# Minibinder design against immunity protein 35

The target was immunity protein 35 of a polymorphic toxin system, from Pseudonocardiaceae.

Target sequence (possibly one domain of the protein): MTDEEREWVAEEAPRMFAVVERDPEFQVAAWGLAFEDSAQVVSEDGTVRMNLQGPESCLHLFRGSELMWLDDVPHVPAACLPDHQVRPG

Starting minibinder: SNYRVIIAKPETTLEELKKIAGGYDWMLIEVLLPSGETVRIFVIILNPEVRDYDELLRLLEEAIRENKQPEEVIRMVRKLMNVN

Predicted structure:
Amino acid sequence: MTDEEREWVAEEAPRMFAVVERDPEFQVAAWGLAFEDSAQVVSEDGTVRMNLQGPESCLHLFRGSELMWLDDVPHVPAACLPDHQVRPG
Amino acid sequence: SNYRVIIAKPETTLEELKKIAGGYDWMLIEVLLPSGETVRIFVIILNPEVRDYDELLRLLEEAIRENKQPEEVIRMVRKLMNVN
């Protein structure tokens, strides 16, 4: 796989989001992909799938939830974590 | 009523369903039951200012939790629409 191929795929990728609930507890209700003129959402356990005109449309069903866009959160490699961070036990 | 629900057959395409929506916003909801069967529920949003689908969500969650048969889910959805 070339760097050029990788860059092209990254530029074409749909935006990824989570549908999150905060009450009574913080949890992810569903995962979503936003395309240019549509969106797809899958519930956390995979039992509900939705095809939508846009990402916000899913909030009709998941009332009280909000969208959390994940392309603004960089993936942090393990090498970037502090060295002294050790599992207890 | 604030929305309309259509139970879609497995062979009905999203393009066909979108034509039925006739310019209204819509959601295609596909529920995978524990039996392995899928129920396809197409929602046409007639009044976008009203966002109260709690009864529909509870119905779908109940259907999954209790492993309802597709025919029972369809009857439950139709009953919901007759009340609204």

All structures and binding changes below came from a computational model judging predicted interfaces, and none was measured.

## The strand edge and the contact with target R63

The first design, Y24Q/E30W/L32Q/D54N, was predicted to bind far worse than the starting baseline. On the binder's second strand, W30 kept the backbone hydrogen bond to target R49 but replaced the glutamate's salt bridge with packing. Q32 lost the leucine's backbone bond and packing with target T47. In the second helix, neutral N54 lay against target R63 without the former salt bridge, while loop position 24 only grazed target Q53 before and after. Losing charge pairing and strand pairing together probably explained the drop, though no mutation could be singled out.

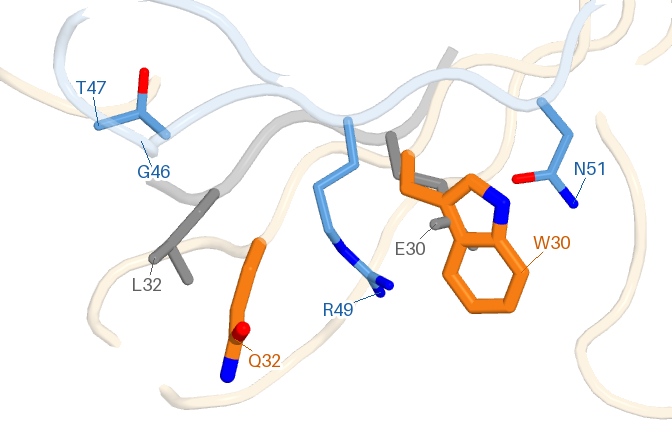
E30W and L32Q near target T47 and R49, with old side chains in gray, new ones in orange and target residues in blue. Each close-up shows one of several predicted models, with close polar atoms joined by dashes; the description keeps to bonds found in a majority of the models.

After L28E, the modelled interface was plausibly as stable as before. This strand position kept its backbone hydrogen bond to target N51, and the glutamate hydrogen-bonded to the asparagine where the leucine had packed against it. An amide side chain can accommodate either kind of neighbour, which may be why the exchange was even. The baseline kept L28.

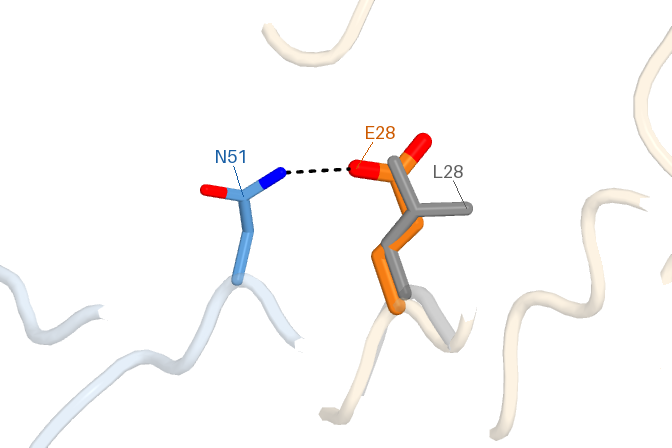
L28E beside target N51.

With D54K, predicted engagement with the target was impaired. The binder's aspartate had packed against target R63 and formed a salt bridge with it. The lysine paired with target E21 instead, and binder L57 lost its packing on target L61. A positive charge is a poor neighbour for arginine, and the replacement salt bridge apparently did not make up for the losses.

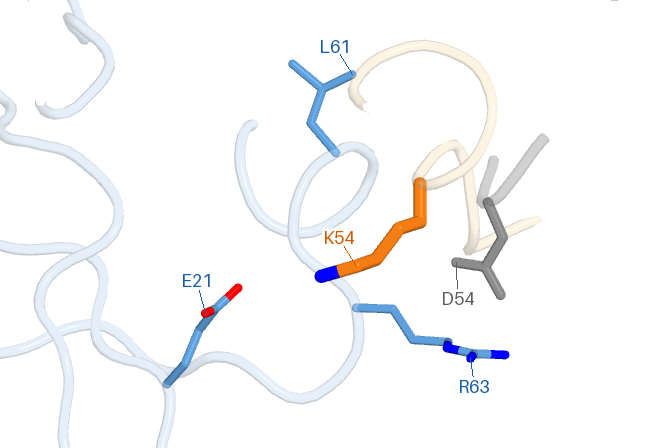
D54K with target E21, L61 and R63.

V50I left the binder's predicted binding about the same. Valine and isoleucine at this loop position both only brushed target H60, so the extra methyl group seemed to have little to act on. The mutation was not carried forward.

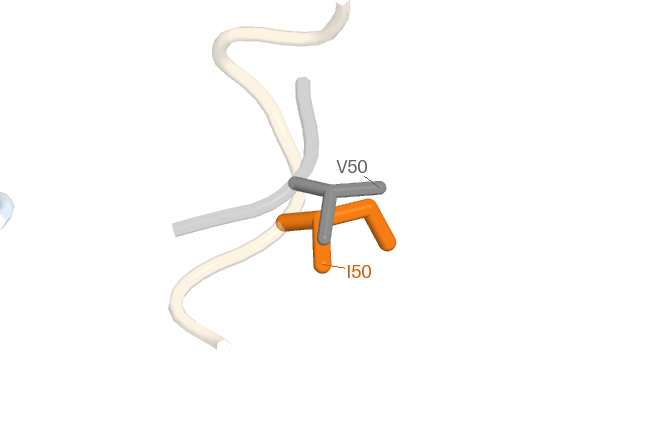
V50I, with no target residue close enough to be drawn.

The interface after E30V was computed to be far less stable. The binder's glutamate had held target R49 through both a backbone hydrogen bond and a salt bridge, whereas the variant could not be placed reliably on the target. Valine suits a strand but offers nothing to an arginine's charge, suggesting that the acidic side chain helped to fix the binder in position.

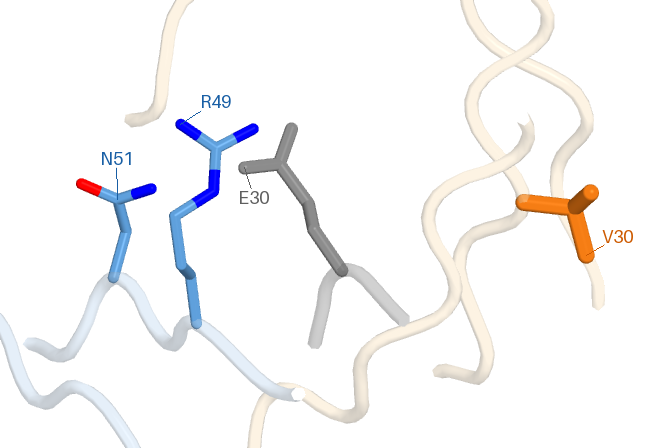
E30V overlaid on the baseline's pose, near target R49 and N51.

## The loops and helices around the strand

When the binder took on R51Y, its expected engagement was enhanced. The arginine, in the loop before the second helix, had packed against target H60. The tyrosine kept that contact and also reached target L59. Its ring may have suited the histidine and leucine better, and removing a positive charge near target R63 may also have helped. This design became the baseline.

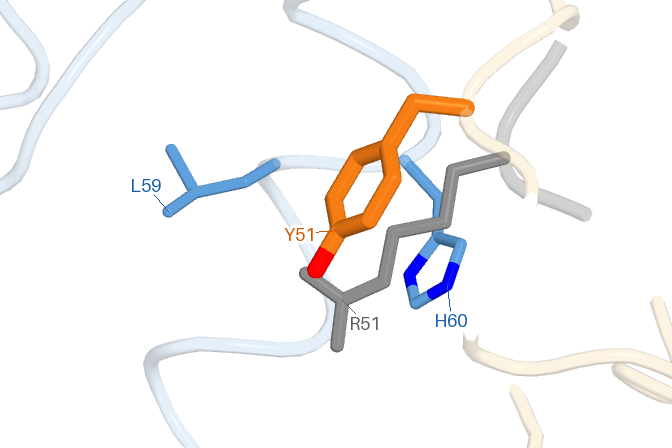
R51Y against target L59 and H60.

M81A made no appreciable difference to predicted binding. Neither side chain at this position in the binder's third helix stayed in contact with the target. Elsewhere, binder L56 gained packing on target L61 and binder M27 lost it on target S57, with little net effect. The baseline kept M81.

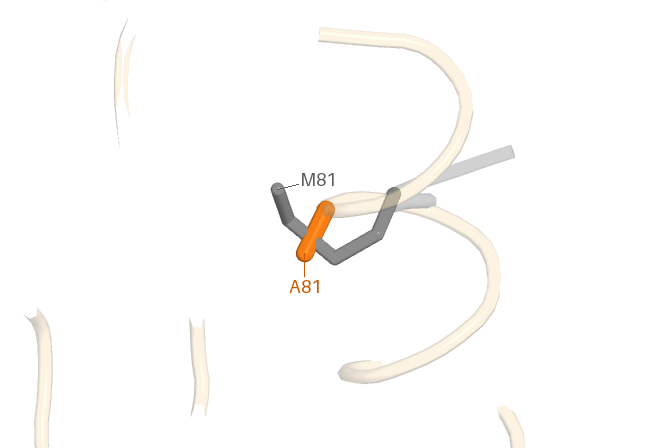
M81A, with no target residue within drawing range.

D25S gave a modelled interface that was plausibly less stable. In the loop leading into the binder's second strand, the aspartate had hydrogen-bonded to target S57, and the serine bonded to target Q53 instead. Binder W26 lost its own hydrogen bond to that glutamine, and binder L14 came away from target N51. These shifts together may have loosened this end of the interface, despite a new salt bridge from binder D52 to target R63.

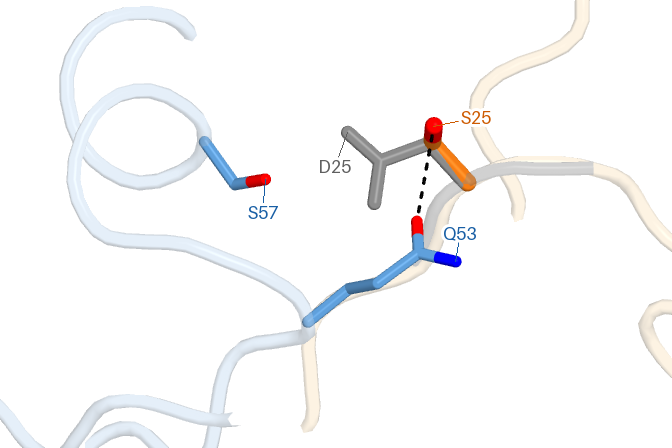
D25S with target Q53 and S57.

With D54Q, engagement was predicted to be impaired. The neutral glutamine could not form the aspartate's salt bridge with target R63 and only skimmed that residue, H60 and L61. Contacts also shifted along the strand, where binder M27 traded target M50 and S57 for L61. Taken with D54K, this suggested that the charge pair was useful in this arrangement of the binder.

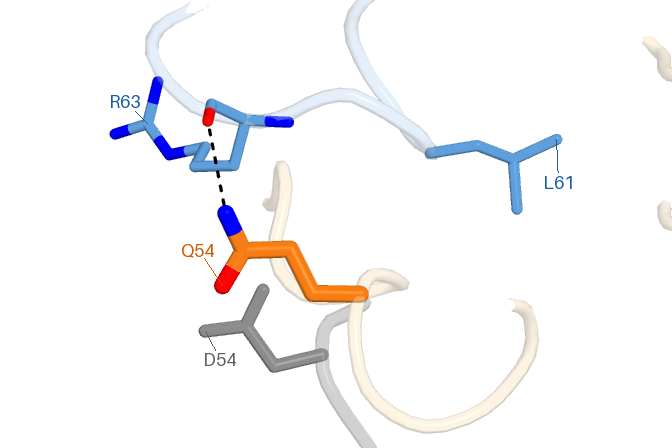
D54Q near target L61 and R63.

Y51D was predicted to bind no differently from the tyrosine-bearing baseline. The aspartate gave up packing on target L59 and H60 but lay against target R63 and formed a salt bridge. The loop position thus appeared to have alternative ways of contributing, through a ring or through a negative charge. Y51 stayed in the baseline.

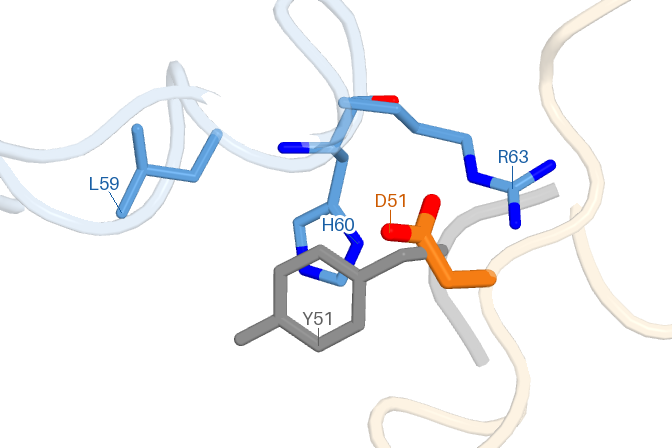
Y51D among target L59, H60 and R63.

## The central strand and its neighbours

After D25G/I29T/I45L/Y53F, the computed interface was far less stable. Binder G25 lost the hydrogen bond to target S57. On the second strand, the smaller, more polar T29 still packed on target M50 but no longer reached L61, and on the third strand L45 lost contact with target H60. F53, in the second helix, kept the tyrosine's packing on target L61 but exchanged packing on H60 for a backbone bond. Binder M27 also slipped off target M50. Thinner coverage of this largely nonpolar patch was a plausible cause, but the mutations' separate effects were unresolved.

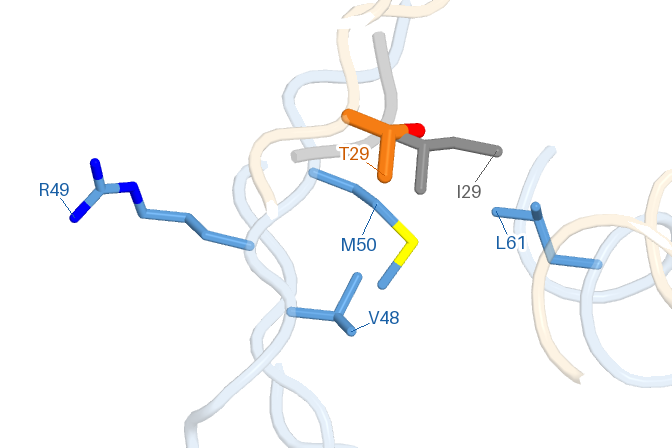
I29T with target V48, R49, M50 and L61.

M27V impaired the binder's expected engagement. From the second strand, methionine had stretched across target M50, L52, S57 and H60, whereas valine reached only M50 and L52. Farther along, binder L32 lost its packing on target T47. A long, flexible side chain seemed to be needed to span from the target's strand to its adjoining helix, which a short branched one could not do.

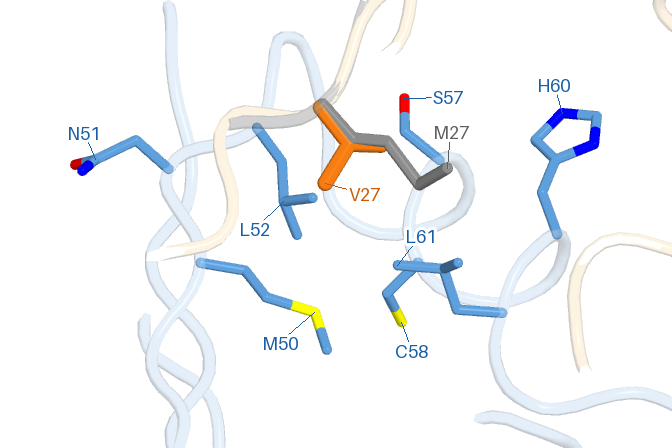
M27V facing target M50, L52, S57 and H60.

Y24Q/D25E/I45T/L57M left predicted binding about where it was. Binder position 24 remained marginal to target Q53, E25 lost the hydrogen bond to target S57, and T45 no longer touched target H60. In the second helix, M57 preserved the leucine's nonpolar packing on target L61. Binder W26 now bonded to target Q53 through its backbone, while M27 and Y51 lost some packing. The contacts did not fully explain the tolerance, but the bond to S57 was evidently dispensable in this combination. The baseline was unchanged.

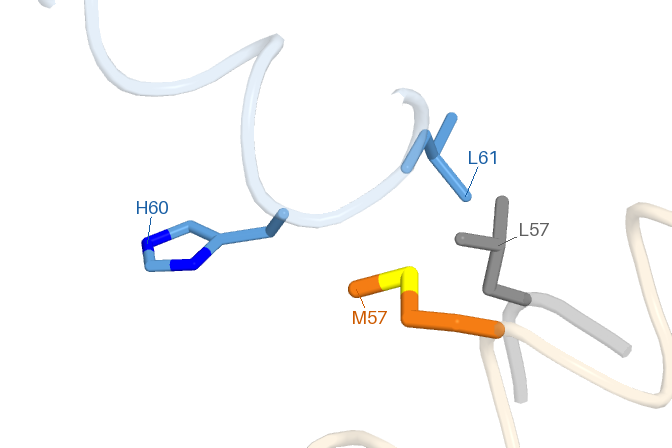
L57M near target H60 and L61, with the old binder overlaid on the new pose.

The interface after E30L was predicted to be far less stable. In this baseline the binder's glutamate showed a backbone hydrogen bond to target R49, though no steady salt bridge, and the leucine variant settled into no dependable binding position. Leucine has the same backbone groups, so the result pointed to the side chain. As with valine, a nonpolar group was probably a poor partner for the arginine.

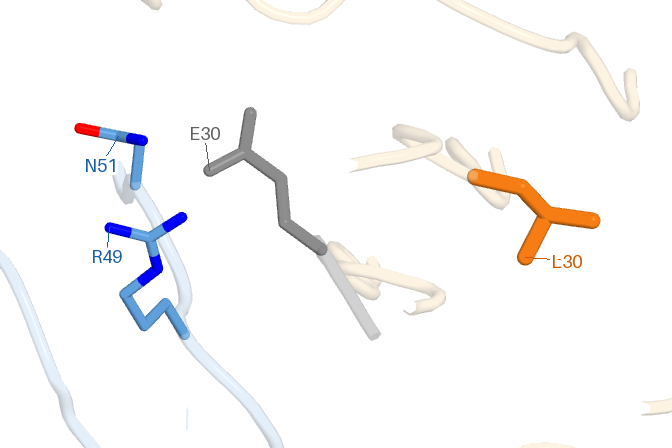
E30L placed on the baseline's pose, beside target R49 and N51.

## The surface around target H60

With P48R, modelled engagement was impaired. Proline and arginine at this binder loop position both made only glancing contact with target H60, so the direct contacts did not explain the result. Elsewhere, binder W26 lost its hydrogen bond to target Q53, M27 left target M50 and Y51 left target L59, although some packing was gained on target L61 and F62. Removing the proline's rigidity or adding a positive charge may have altered how the binder sat.

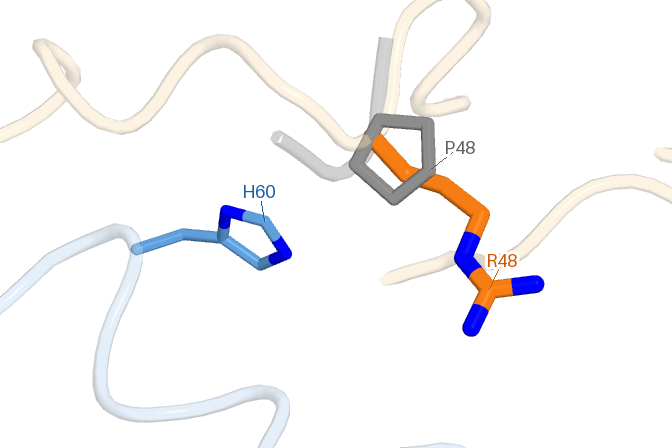
P48R near target H60.

Y53H was predicted to make the binder bind better. The tyrosine in the second helix had packed on target H60 and L61, while the smaller histidine only grazed target R63. The gains lay elsewhere: binder Y3, on the first strand, now packed against and hydrogen-bonded to target H60, and binder W26 added a backbone bond with target Q53. Binder I64 lost contact with target T47. The smaller ring may have let the binder reseat, extending the strand pairing and bringing Y3 into reach. The baseline now carried R51Y/Y53H.

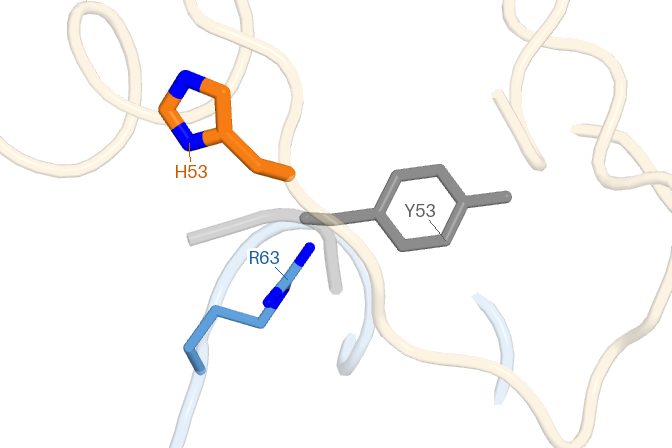
Y53H near target R63, with the old binder superimposed on the new pose.

## The paired strand and the flanking helices

After W26Y/V31H/Q69L/L80Y, the predicted interface was plausibly more stable. Binder Y26 kept the packing on target L52 and Q53 and the backbone bond to Q53, but lost the tryptophan's other hydrogen bond there and its contact with target N51. Along the same strand, H31 touched target T47 as well as V48, which the valine had already reached. Loop position 69 stayed clear of the target.

In the binder's third helix, L80 had made no lasting contact, whereas Y80 packed on target L61 and F62 and formed a backbone hydrogen bond with target R63. An aromatic ring suits leucine and phenylalanine neighbours, and the wider interface may have accounted for the gain, though no mutation was tested alone. All four entered the baseline.

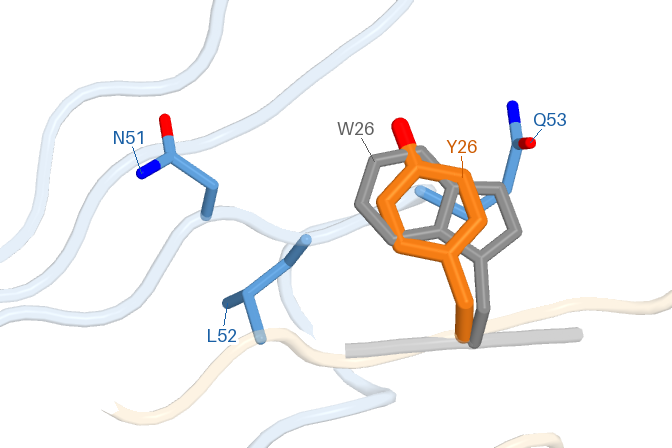
W26Y against target N51, L52 and Q53.

With Y3F/Y26R/E30L/M81L, expected engagement was severely impaired. The model found no trustworthy placement, so only the former contacts could be examined. Binder F3 lacked the hydroxyl available for bonding to target H60, R26 put a charge where a ring had packed on target L52 and Q53, and L30 removed the salt bridge to target R49. L81 replaced a methionine that by then packed on target L61. E30L alone had caused a similar collapse and may have been sufficient here, leaving the other mutations' effects unknown.

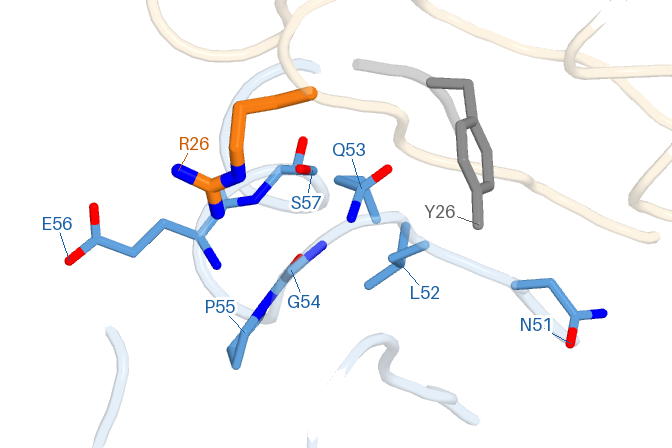
Y26R overlaid on the baseline's pose, near target L52, Q53 and S57.

L32N/I45L/D54P/L56V was predicted to bind about as well as the baseline. Binder N32 lost packing on target T47 but kept the backbone bond, and L45 packed on target S57 and H60 as isoleucine had. In the second helix, P54 gave up the salt bridge to target R63 and the shorter V56 drew back from target H60. Binder M81 and N82 gained backbone hydrogen bonds to target R63, which may have compensated. The acid at position 54 therefore appeared dispensable in this setting, with the third helix engaged. These mutations were not kept.

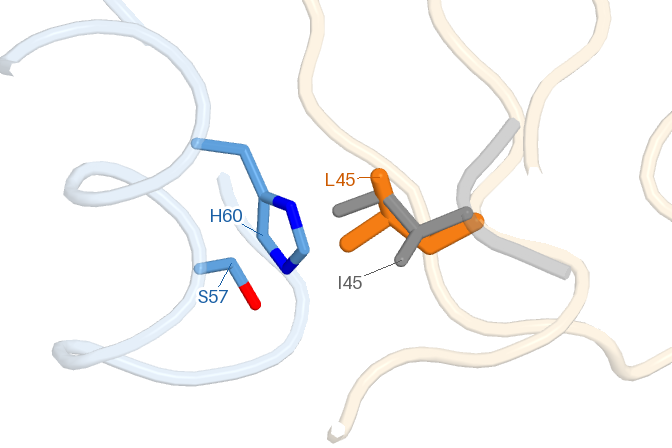
I45L beside target S57 and H60.

## What the target wants from a binder

The best design carried W26Y/V31H/R51Y/Y53H/Q69L/L80Y. It had a confidently modelled interface and was predicted to bind far better than the starting minibinder.

Best design: SNYRVIIAKPETTLEELKKIAGGYDYMLIEHLLPSGETVRIFVIILNPEVYDHDELLRLLEEAIRENKLPEEVIRMVRKYMNVN

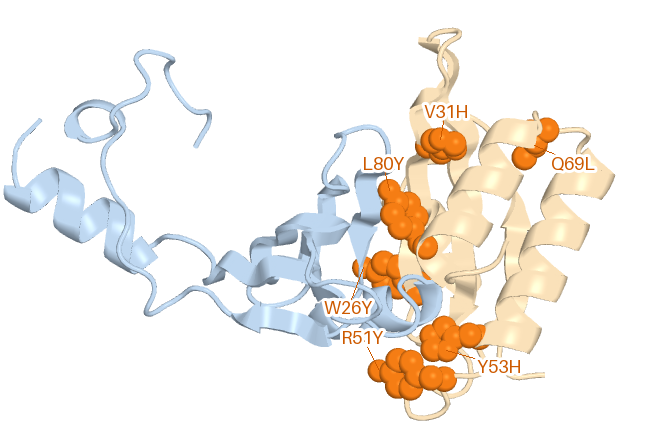
The whole final complex, with the target in pale blue, the binder in pale orange and side chains that differ from the start as orange spheres.

The predictions favored a binder strand paired along the target's strand edge, with backbone hydrogen bonds from binder positions 26, 28, 30 and 32 to target Q53, N51, R49 and T47. Glutamate at binder position 30, opposite target R49, was the clearest side-chain preference, since every design that replaced it fared far worse. Positions 28 and 32 tolerated polar residues when their backbone bonds survived, the latter in a combined design.

Beside that strand, the predictions favored broad coverage of target M50, L52, H60 and L61. Long, flexible M27 spanned this patch, with binder I29 on target M50 and an aromatic residue at position 26 on target L52 and Q53. Around target H60, histidine was preferred to tyrosine at binder position 53, apparently letting binder Y3 engage, and either tyrosine or aspartate served at position 51. Binder Y80 extended the interface to target L61, F62 and R63, although its benefit was seen only in combination. Target R63 was well served by binder D54 or, in one combination, by backbone bonds from the end of the third helix.

The changes the predictions disfavored were a nonpolar residue at binder position 30, a short side chain at 27, serine at 25, arginine in place of P48, and lysine or glutamine in place of D54.